Mutational analysis of a nanobody designed against a bacterial HTH arsR-type domain-containing protein

The target is a bacterial HTH arsR-type domain-containing protein, or possibly one domain of it: MPLALDPLIHQETRLRIVALLAGLGEGAKAEFTWLKEALGLTEGNLSSHLQKLEEAGYVRVEKGFRGKRPKTWVALTPEGRAAYEAYRKALLDLLQGR

Starting nanobody, numbered sequentially along the chain: EVQLVESGGGLVQPGGSLRLSCAASGFDFEFKQMSWVRQAPGKGLEWIGRIAGGNYTAYNPSLESLVTISRDNSKNTLYLQMNSLRAEDTATYYCARAEGYSDRSVGGMKYWGQGTTVTVSS

All structures and binding effects described here are computed predictions that would have to be confirmed by experiment.

The first mutant is R50Y/A52F/Y101K. In the starting binder, Arg50 forms a salt bridge with target Glu79, and Ala52 lies against target Tyr58 and Glu79. Binder Tyr101 shares a backbone hydrogen bond with target Glu54 and rests on target Gly57, Arg60 and Thr77. The predicted binding verdict is much worse, and no reliable binding mode emerges. Removing the charge pair while replacing a broad aromatic contact with lysine may be responsible.

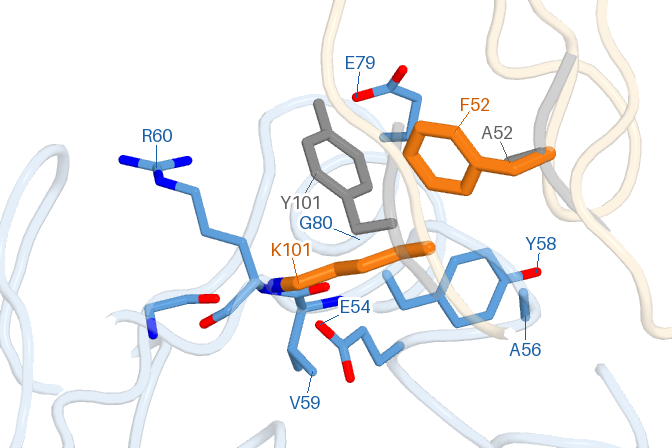
Y101K and A52F overlaid on the parent pose near target Glu54, Tyr58, Arg60 and Glu79, with old side chains gray, new ones orange and target residues blue. These views use one predicted model apiece and draw its polar contacts as dashes; only those that persist from model to model count as bonds in the text.

In K32R/A52K/E99K, binder Ala52 changes together with Lys32, which lies against target Glu55, and Glu99, which only grazes it. For this mutant, predicted binding is much lower. The binder cannot be placed with confidence. Although positive charge might suit these target glutamates, lysine may be too long for the space around binder position 52.

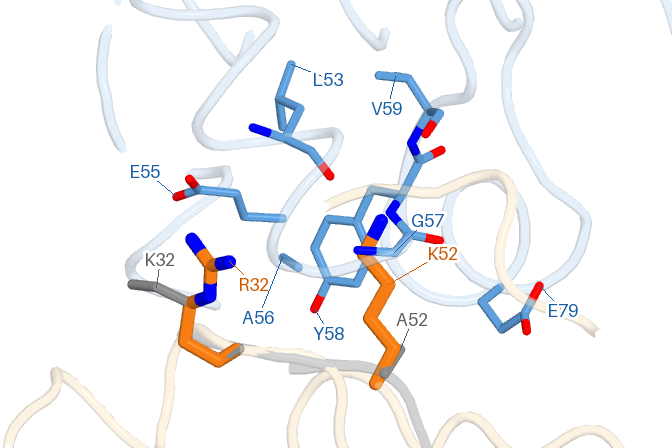
A52K and K32R overlaid on the parent pose near target Glu55, Tyr58 and Glu79.

K32I/A58G/E99K alters the same neighbors of target Glu55, plus binder Ala58, which brushes target Glu79. According to the structural model, it decreases binding. Binder Ile32 still meets target Glu55, Lys99 has no stable contact, and Tyr101 gains a hydrogen bond to target Glu79. Losing the charge of binder Lys32 beside a glutamate may outweigh that gain.

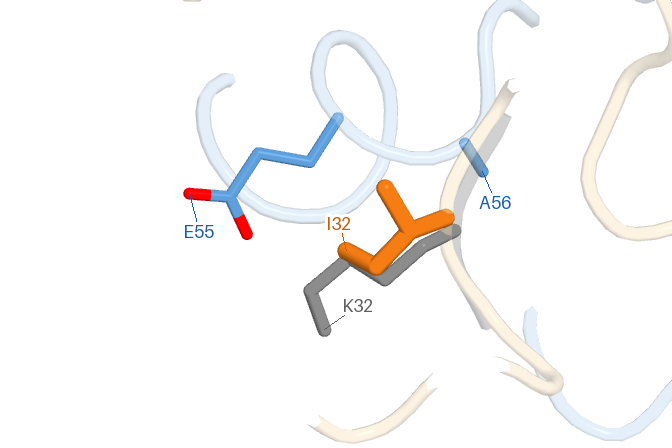
K32I beside target Glu55 and Ala56.

Q33L/E99K/M109L combines the charge reversal at binder position 99 with changes to Met109, which has no stable target contact, and Gln33, which sits against target Gly57 and hydrogen-bonds to target Glu55, backbone to backbone. The predicted verdict is essentially steady binding, so the starting design remains the parent sequence. Binder Leu33 preserves the glutamine's contacts, probably because they need no side-chain amide. Binder Lys99 only grazes target Glu55, and Ala52 loses touch with target Tyr58.

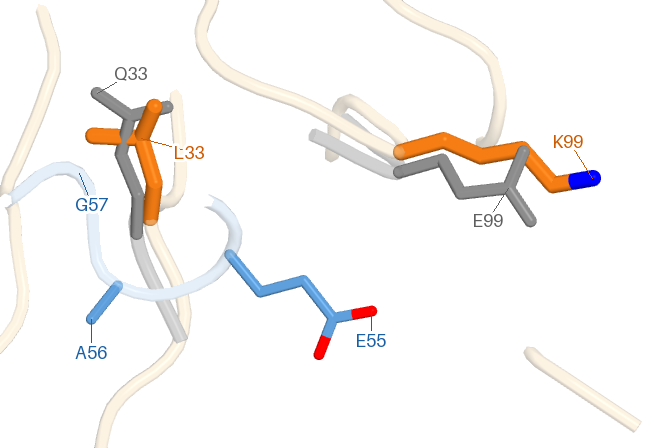
Q33L and E99K near target Glu55, Ala56 and Gly57.

K32Y/Q33V/Y56T replaces binder Lys32 and Gln33, both at target Glu55, and Tyr56, which covers Glu79, Ala82 and Ala83 on a target helix. Predicted binding is far lower, with no dependable model of the complex. Threonine may cover the helix poorly, although either of the other mutations could contribute.

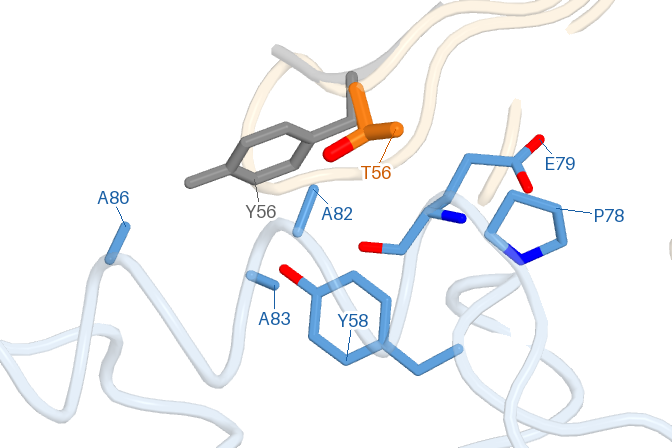
Y56T overlaid on the parent pose near target Glu79, Ala82 and Ala83.

E30I/K32W/Y56V/Y101N changes binder Glu30, which lightly touches target Pro7, along with the lysine beside target Glu55 and the interface tyrosines at binder positions 56 and 101. In the model, these mutations sharply decrease binding and leave the binder's position uncertain. Shrinking both tyrosines plausibly removes too much packing surface.

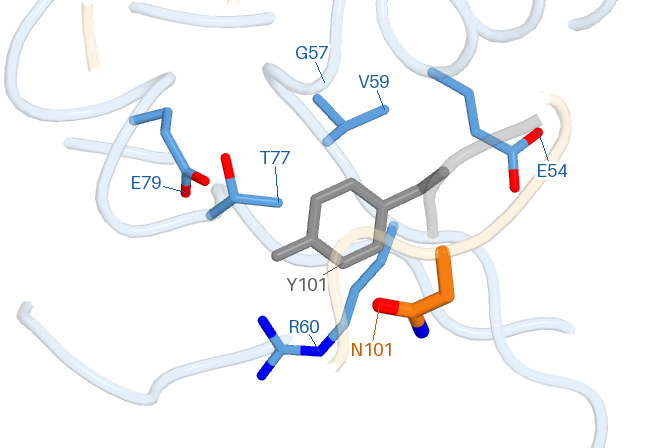
Y101N overlaid on the parent pose near target Glu54, Gly57, Arg60 and Thr77.

F31R/Y56I/Y101H replaces the same tyrosines and binder Phe31, which rests on target Pro7 and Leu8. The computed verdict is much weaker binding, without a credible docked arrangement. Arginine is probably a poor partner for that nonpolar loop, and histidine offers a smaller ring than tyrosine.

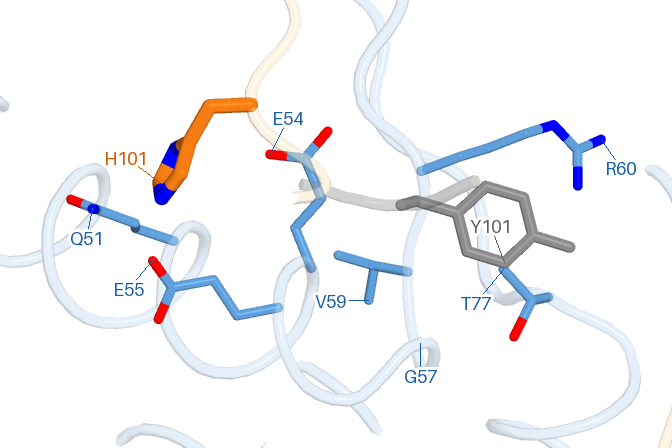
Y101H overlaid on the parent pose near target Glu54, Gly57, Arg60 and Thr77.

E30G/A52H/G53F removes the binder side chain near target Pro7 and enlarges both Ala52, beside target Tyr58, and Gly53, whose backbone hydrogen-bonds to that of target Ala56. For this mutant, expected binding is much lower. No contacts can be assigned reliably, but bulky rings may prevent the close approach that backbone pairing requires.

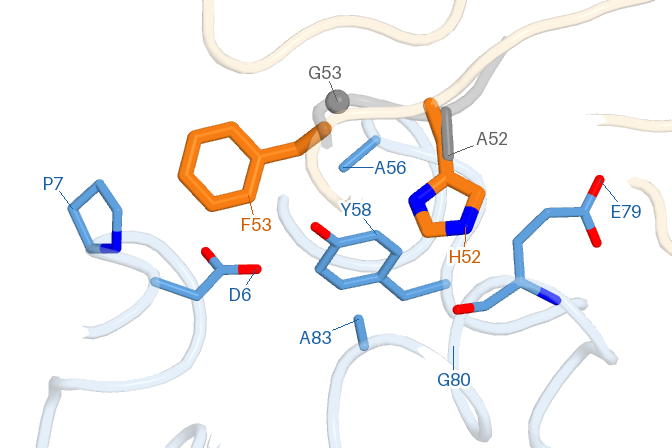
A52H and G53F overlaid on the parent pose near target Ala56, Tyr58 and Glu79.

F31M/Q33L/E99K changes binder Phe31 on target Pro7 and Leu8, Gln33 on target Glu55 and Gly57, and the peripheral Glu99. According to the structural model, it increases binding, and it becomes the parent sequence. Binder Met31 contacts target Leu8, Leu33 keeps the backbone bond, and Tyr101 gains a hydrogen bond to target Glu79, while Ala52 leaves target Tyr58. Flexible methionine may fit the nonpolar loop better than a rigid ring. The neutral Q33L/E99K/M109L mutant supports this reading, although it also differs at position 109.

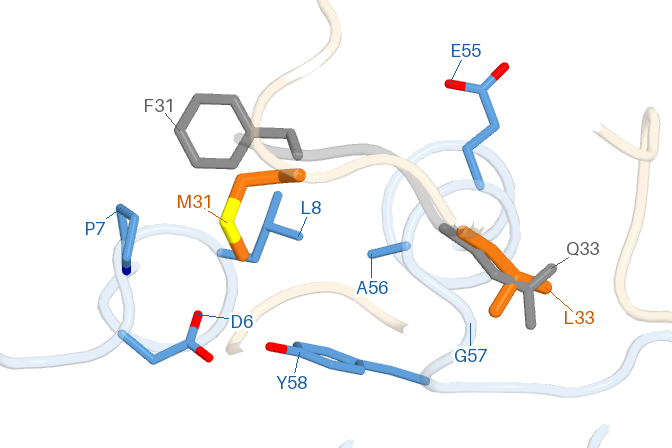
F31M and Q33L near target Pro7, Leu8, Glu55 and Gly57.

R50K/A58I/Y101F alters the binder around target Glu79, which forms a salt bridge with binder Arg50, brushes Ala58 and hydrogen-bonds to Tyr101. The predicted verdict is much worse binding. The binder adopts a different pose in which none of the new residues holds a stable contact. Losing the guanidinium and hydroxyl groups together probably releases the target carboxylate.

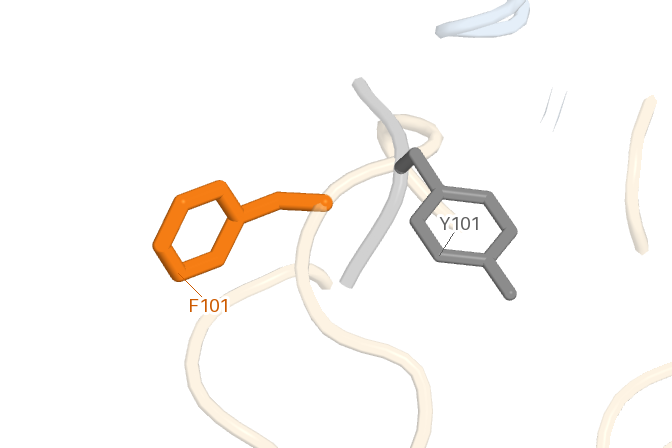
Y101F with the parent binder overlaid on the mutant pose, where no target residue is near enough to draw.

M31I/L33G/A52I replaces binder Met31, Leu33 and Ala52, which lie against target Leu8, Gly57 and Glu79, respectively. Computed binding is far lower, and the complex is poorly defined. Branched isoleucines may fit badly, while glycine removes packing surface and could loosen the backbone that pairs with target Glu55.

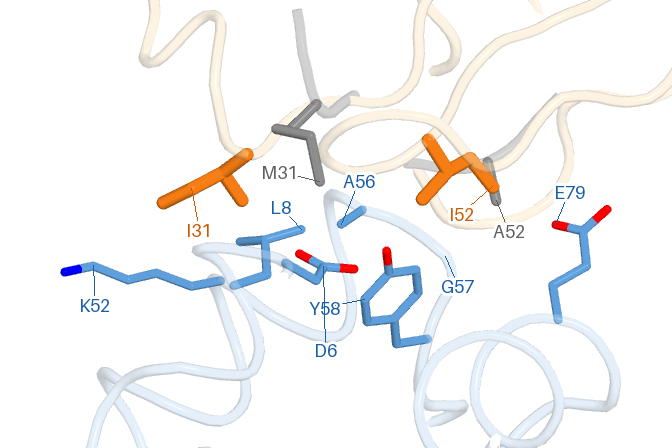
M31I and A52I near target Leu8, Tyr58 and Glu79.

R50K/G100F/Y101F/D103R changes the binder's polar partners for target Glu79, together with binder Gly100, which skims target Glu54, and Asp103, which has no persistent contact. The model indicates a large decrease in binding and gives no trustworthy placement. The R50K/Y101F pair, shared with an earlier mutant, is a plausible cause, though bulk at binder position 100 may add to it.

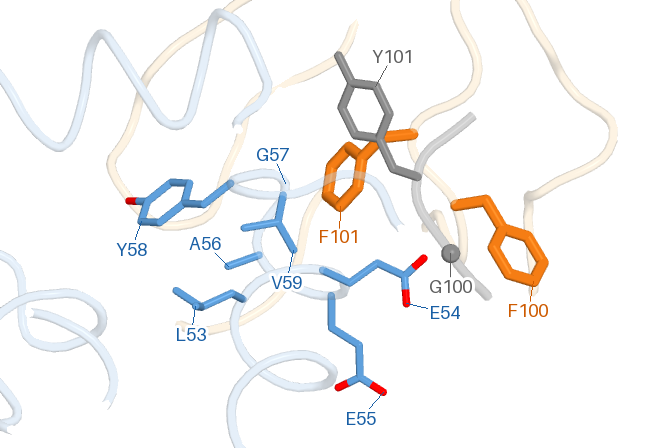
Y101F and G100F near target Glu54, Glu55 and Gly57.

L33M/R50K/G53E/Y101P affects binder Leu33 at target Glu55 and Gly57, Arg50 and Tyr101 at target Glu79, and Gly53, whose backbone bonds to target Ala56 and Tyr58. The modelled verdict is greatly worsened binding, with no settled orientation. Proline removes the aromatic surface and constrains the loop, and glutamate may crowd the backbone pairing.

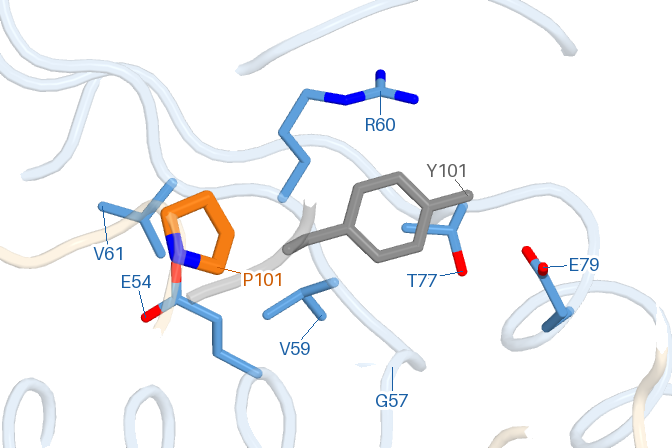
Y101P overlaid on the parent pose near target Gly57, Arg60, Thr77 and Glu79.

In D28S/Y56I/A98S/S102V, the only replaced binder residue with stable contacts is Tyr56, on target Glu79, Ala82 and Ala83. For this mutant, predicted binding is higher, and all four mutations enter the parent sequence. Binder Ile56 covers the same helix residues, the other new side chains make no lasting contact, and binder Arg97 gains a salt bridge with target Glu55. A compact hydrophobic group may suit the target alanines, but indirect effects on loop shape cannot be excluded.

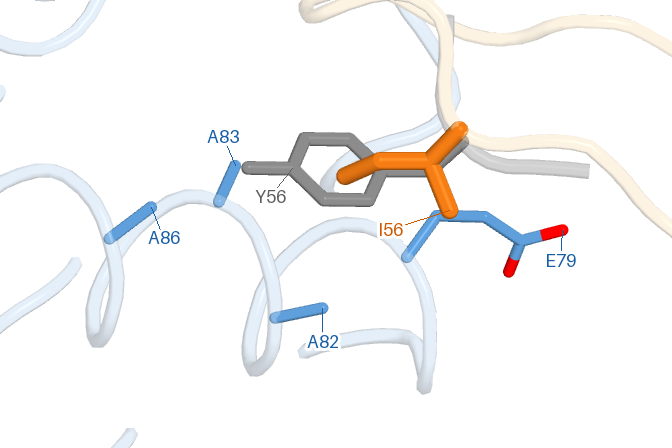
Y56I against target Glu79, Ala82 and Ala83.

M31F/L33Q/I56Y restores the starting residues at binder Met31, now touching target Pro7 and Leu8, Leu33 on target Glu55 and Gly57, and Ile56 on the target helix. According to the structural model, this greatly decreases binding. The restored residues keep the same partners, but the binder loses the Gly53 bond to target Tyr58, the Arg97 salt bridge and the packing of Tyr101 against target Glu79. These side chains may therefore influence how the rest of the interface seats.

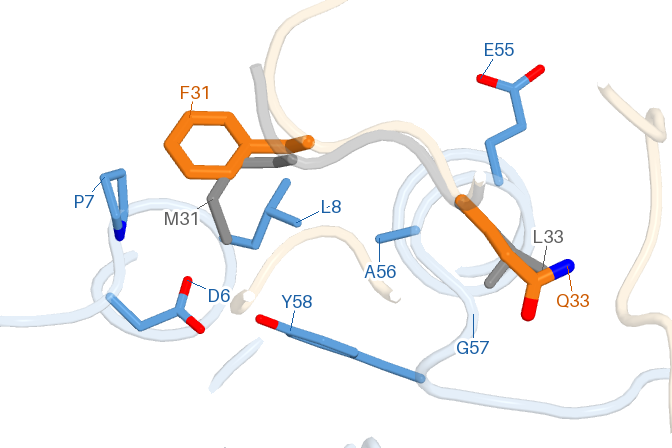
M31F and L33Q near target Pro7, Leu8, Glu55 and Gly57.

M31F/S105N/G107D/K110D replaces the methionine on target Pro7 and Leu8, plus binder Ser105, Gly107 and Lys110, CDR3 residues without stable target contacts. The predicted verdict is much poorer binding. Binder Phe31 touches the same loop, but the Arg97 salt bridge to target Glu55 disappears. The ring may fit less well, and added negative charge may be unfavorable near this glutamate-rich site.

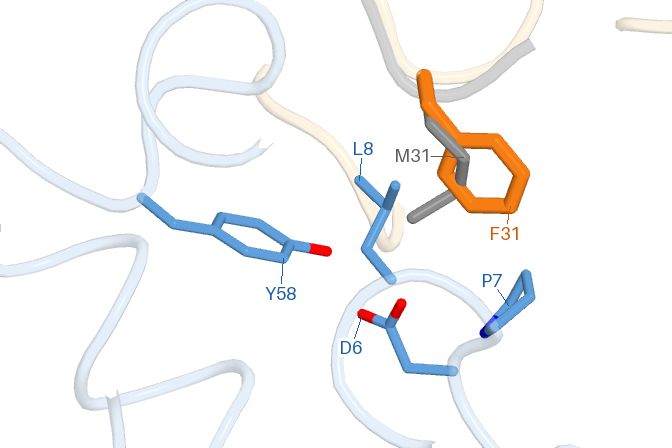
M31F beside target Asp6, Pro7, Leu8 and Tyr58.

M31F/L33Q/S98A reverts binder Met31 on the target's nonpolar loop, Leu33 at target Glu55 and Gly57, and Ser98, which lacks a regular contact. Expected binding is again far lower. The direct contacts persist, while the binder loses its Arg97 salt bridge and the packing of Tyr101 on target Glu79. Every mutant restoring Phe31 fares badly, which suggests a preference for methionine that the contacts at that position do not explain.

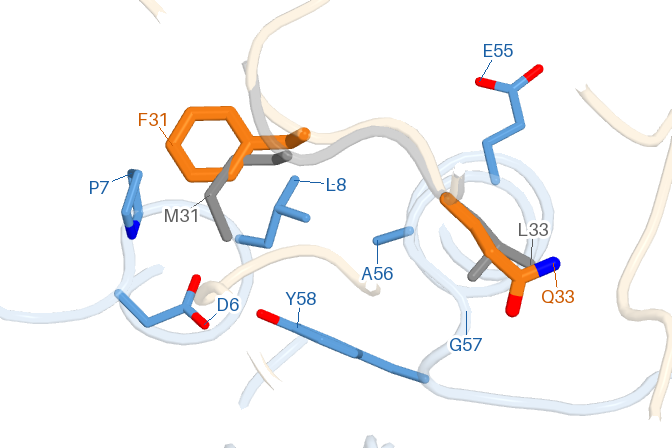
M31F and L33Q beside target Pro7, Leu8, Glu55 and Gly57.

I56Q/Y101W/S105N changes binder Ile56 on the target helix, the noncontacting Ser105, and Tyr101, which lies across target Gly57, Arg60, Thr77 and Glu79 and hydrogen-bonds to that glutamate. In the model, these mutations increase binding, and they are retained. Binder Trp101 keeps those interactions and also reaches target Pro78. Binder Gln56 touches target Glu79 and Ala83 but not Ala82, Arg50 adds packing against target Glu79, and Asn105 makes no stable contact. The binder's Arg97 salt bridge and Gly53 bond to target Tyr58 are lost, so neither appears essential. The larger indole, which can still donate a hydrogen bond, may explain the gain, although it is not tested alone.

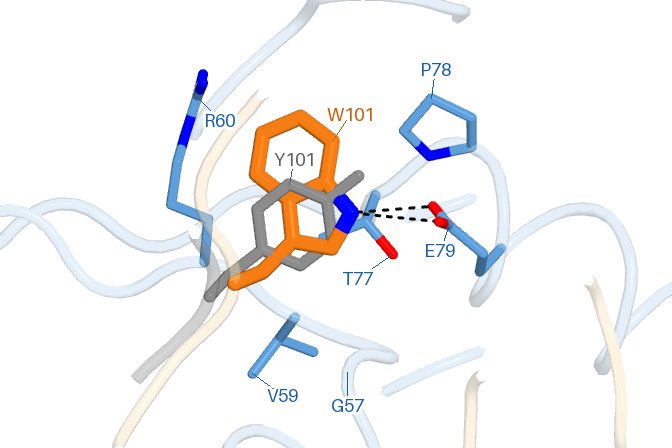
Y101W against target Gly57, Arg60, Thr77, Pro78 and Glu79.

The best design, predicted to bind far better than the start and with a confidently modelled interface, carries D28S/F31M/Q33L/Y56Q/A98S/E99K/Y101W/S102V/S105N: EVQLVESGGGLVQPGGSLRLSCAASGFSFEMKLMSWVRQAPGKGLEWIGRIAGGNQTAYNPSLESLVTISRDNSKNTLYLQMNSLRAEDTATYYCARSKGWVDRNVGGMKYWGQGTTVTVSS

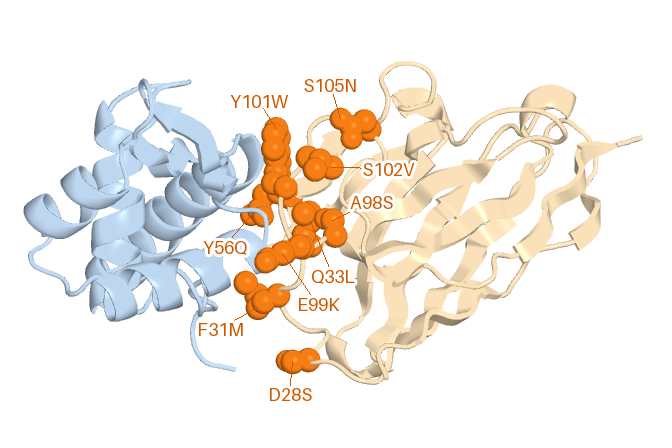
The whole final complex, with the target pale blue, the binder pale orange and side chains that differ from the start shown as orange spheres.

Because the mutations come in groups, preferences at single positions are inferences. The predictions favor a binder that pairs its backbone, at positions 33, 53 and 54, with target Glu55, Ala56 and Tyr58, and that holds target Glu79 between Arg50 and a large, hydrogen-bonding aromatic at position 101, preferably tryptophan. They also favor binder Met31 on target Pro7 and Leu8, Lys32 beside target Glu55, Leu33 over target Gly57, and small residues at binder positions 52 and 53. Binder position 56 accepts isoleucine or glutamine against the target helix. The changes they disfavor in the binder are bulk at 52 or 53, replacement of Arg50 or Lys32, a smaller or non-hydrogen-bonding side chain at 101, a return to phenylalanine at 31 and, more tentatively, extra negative charge in CDR3.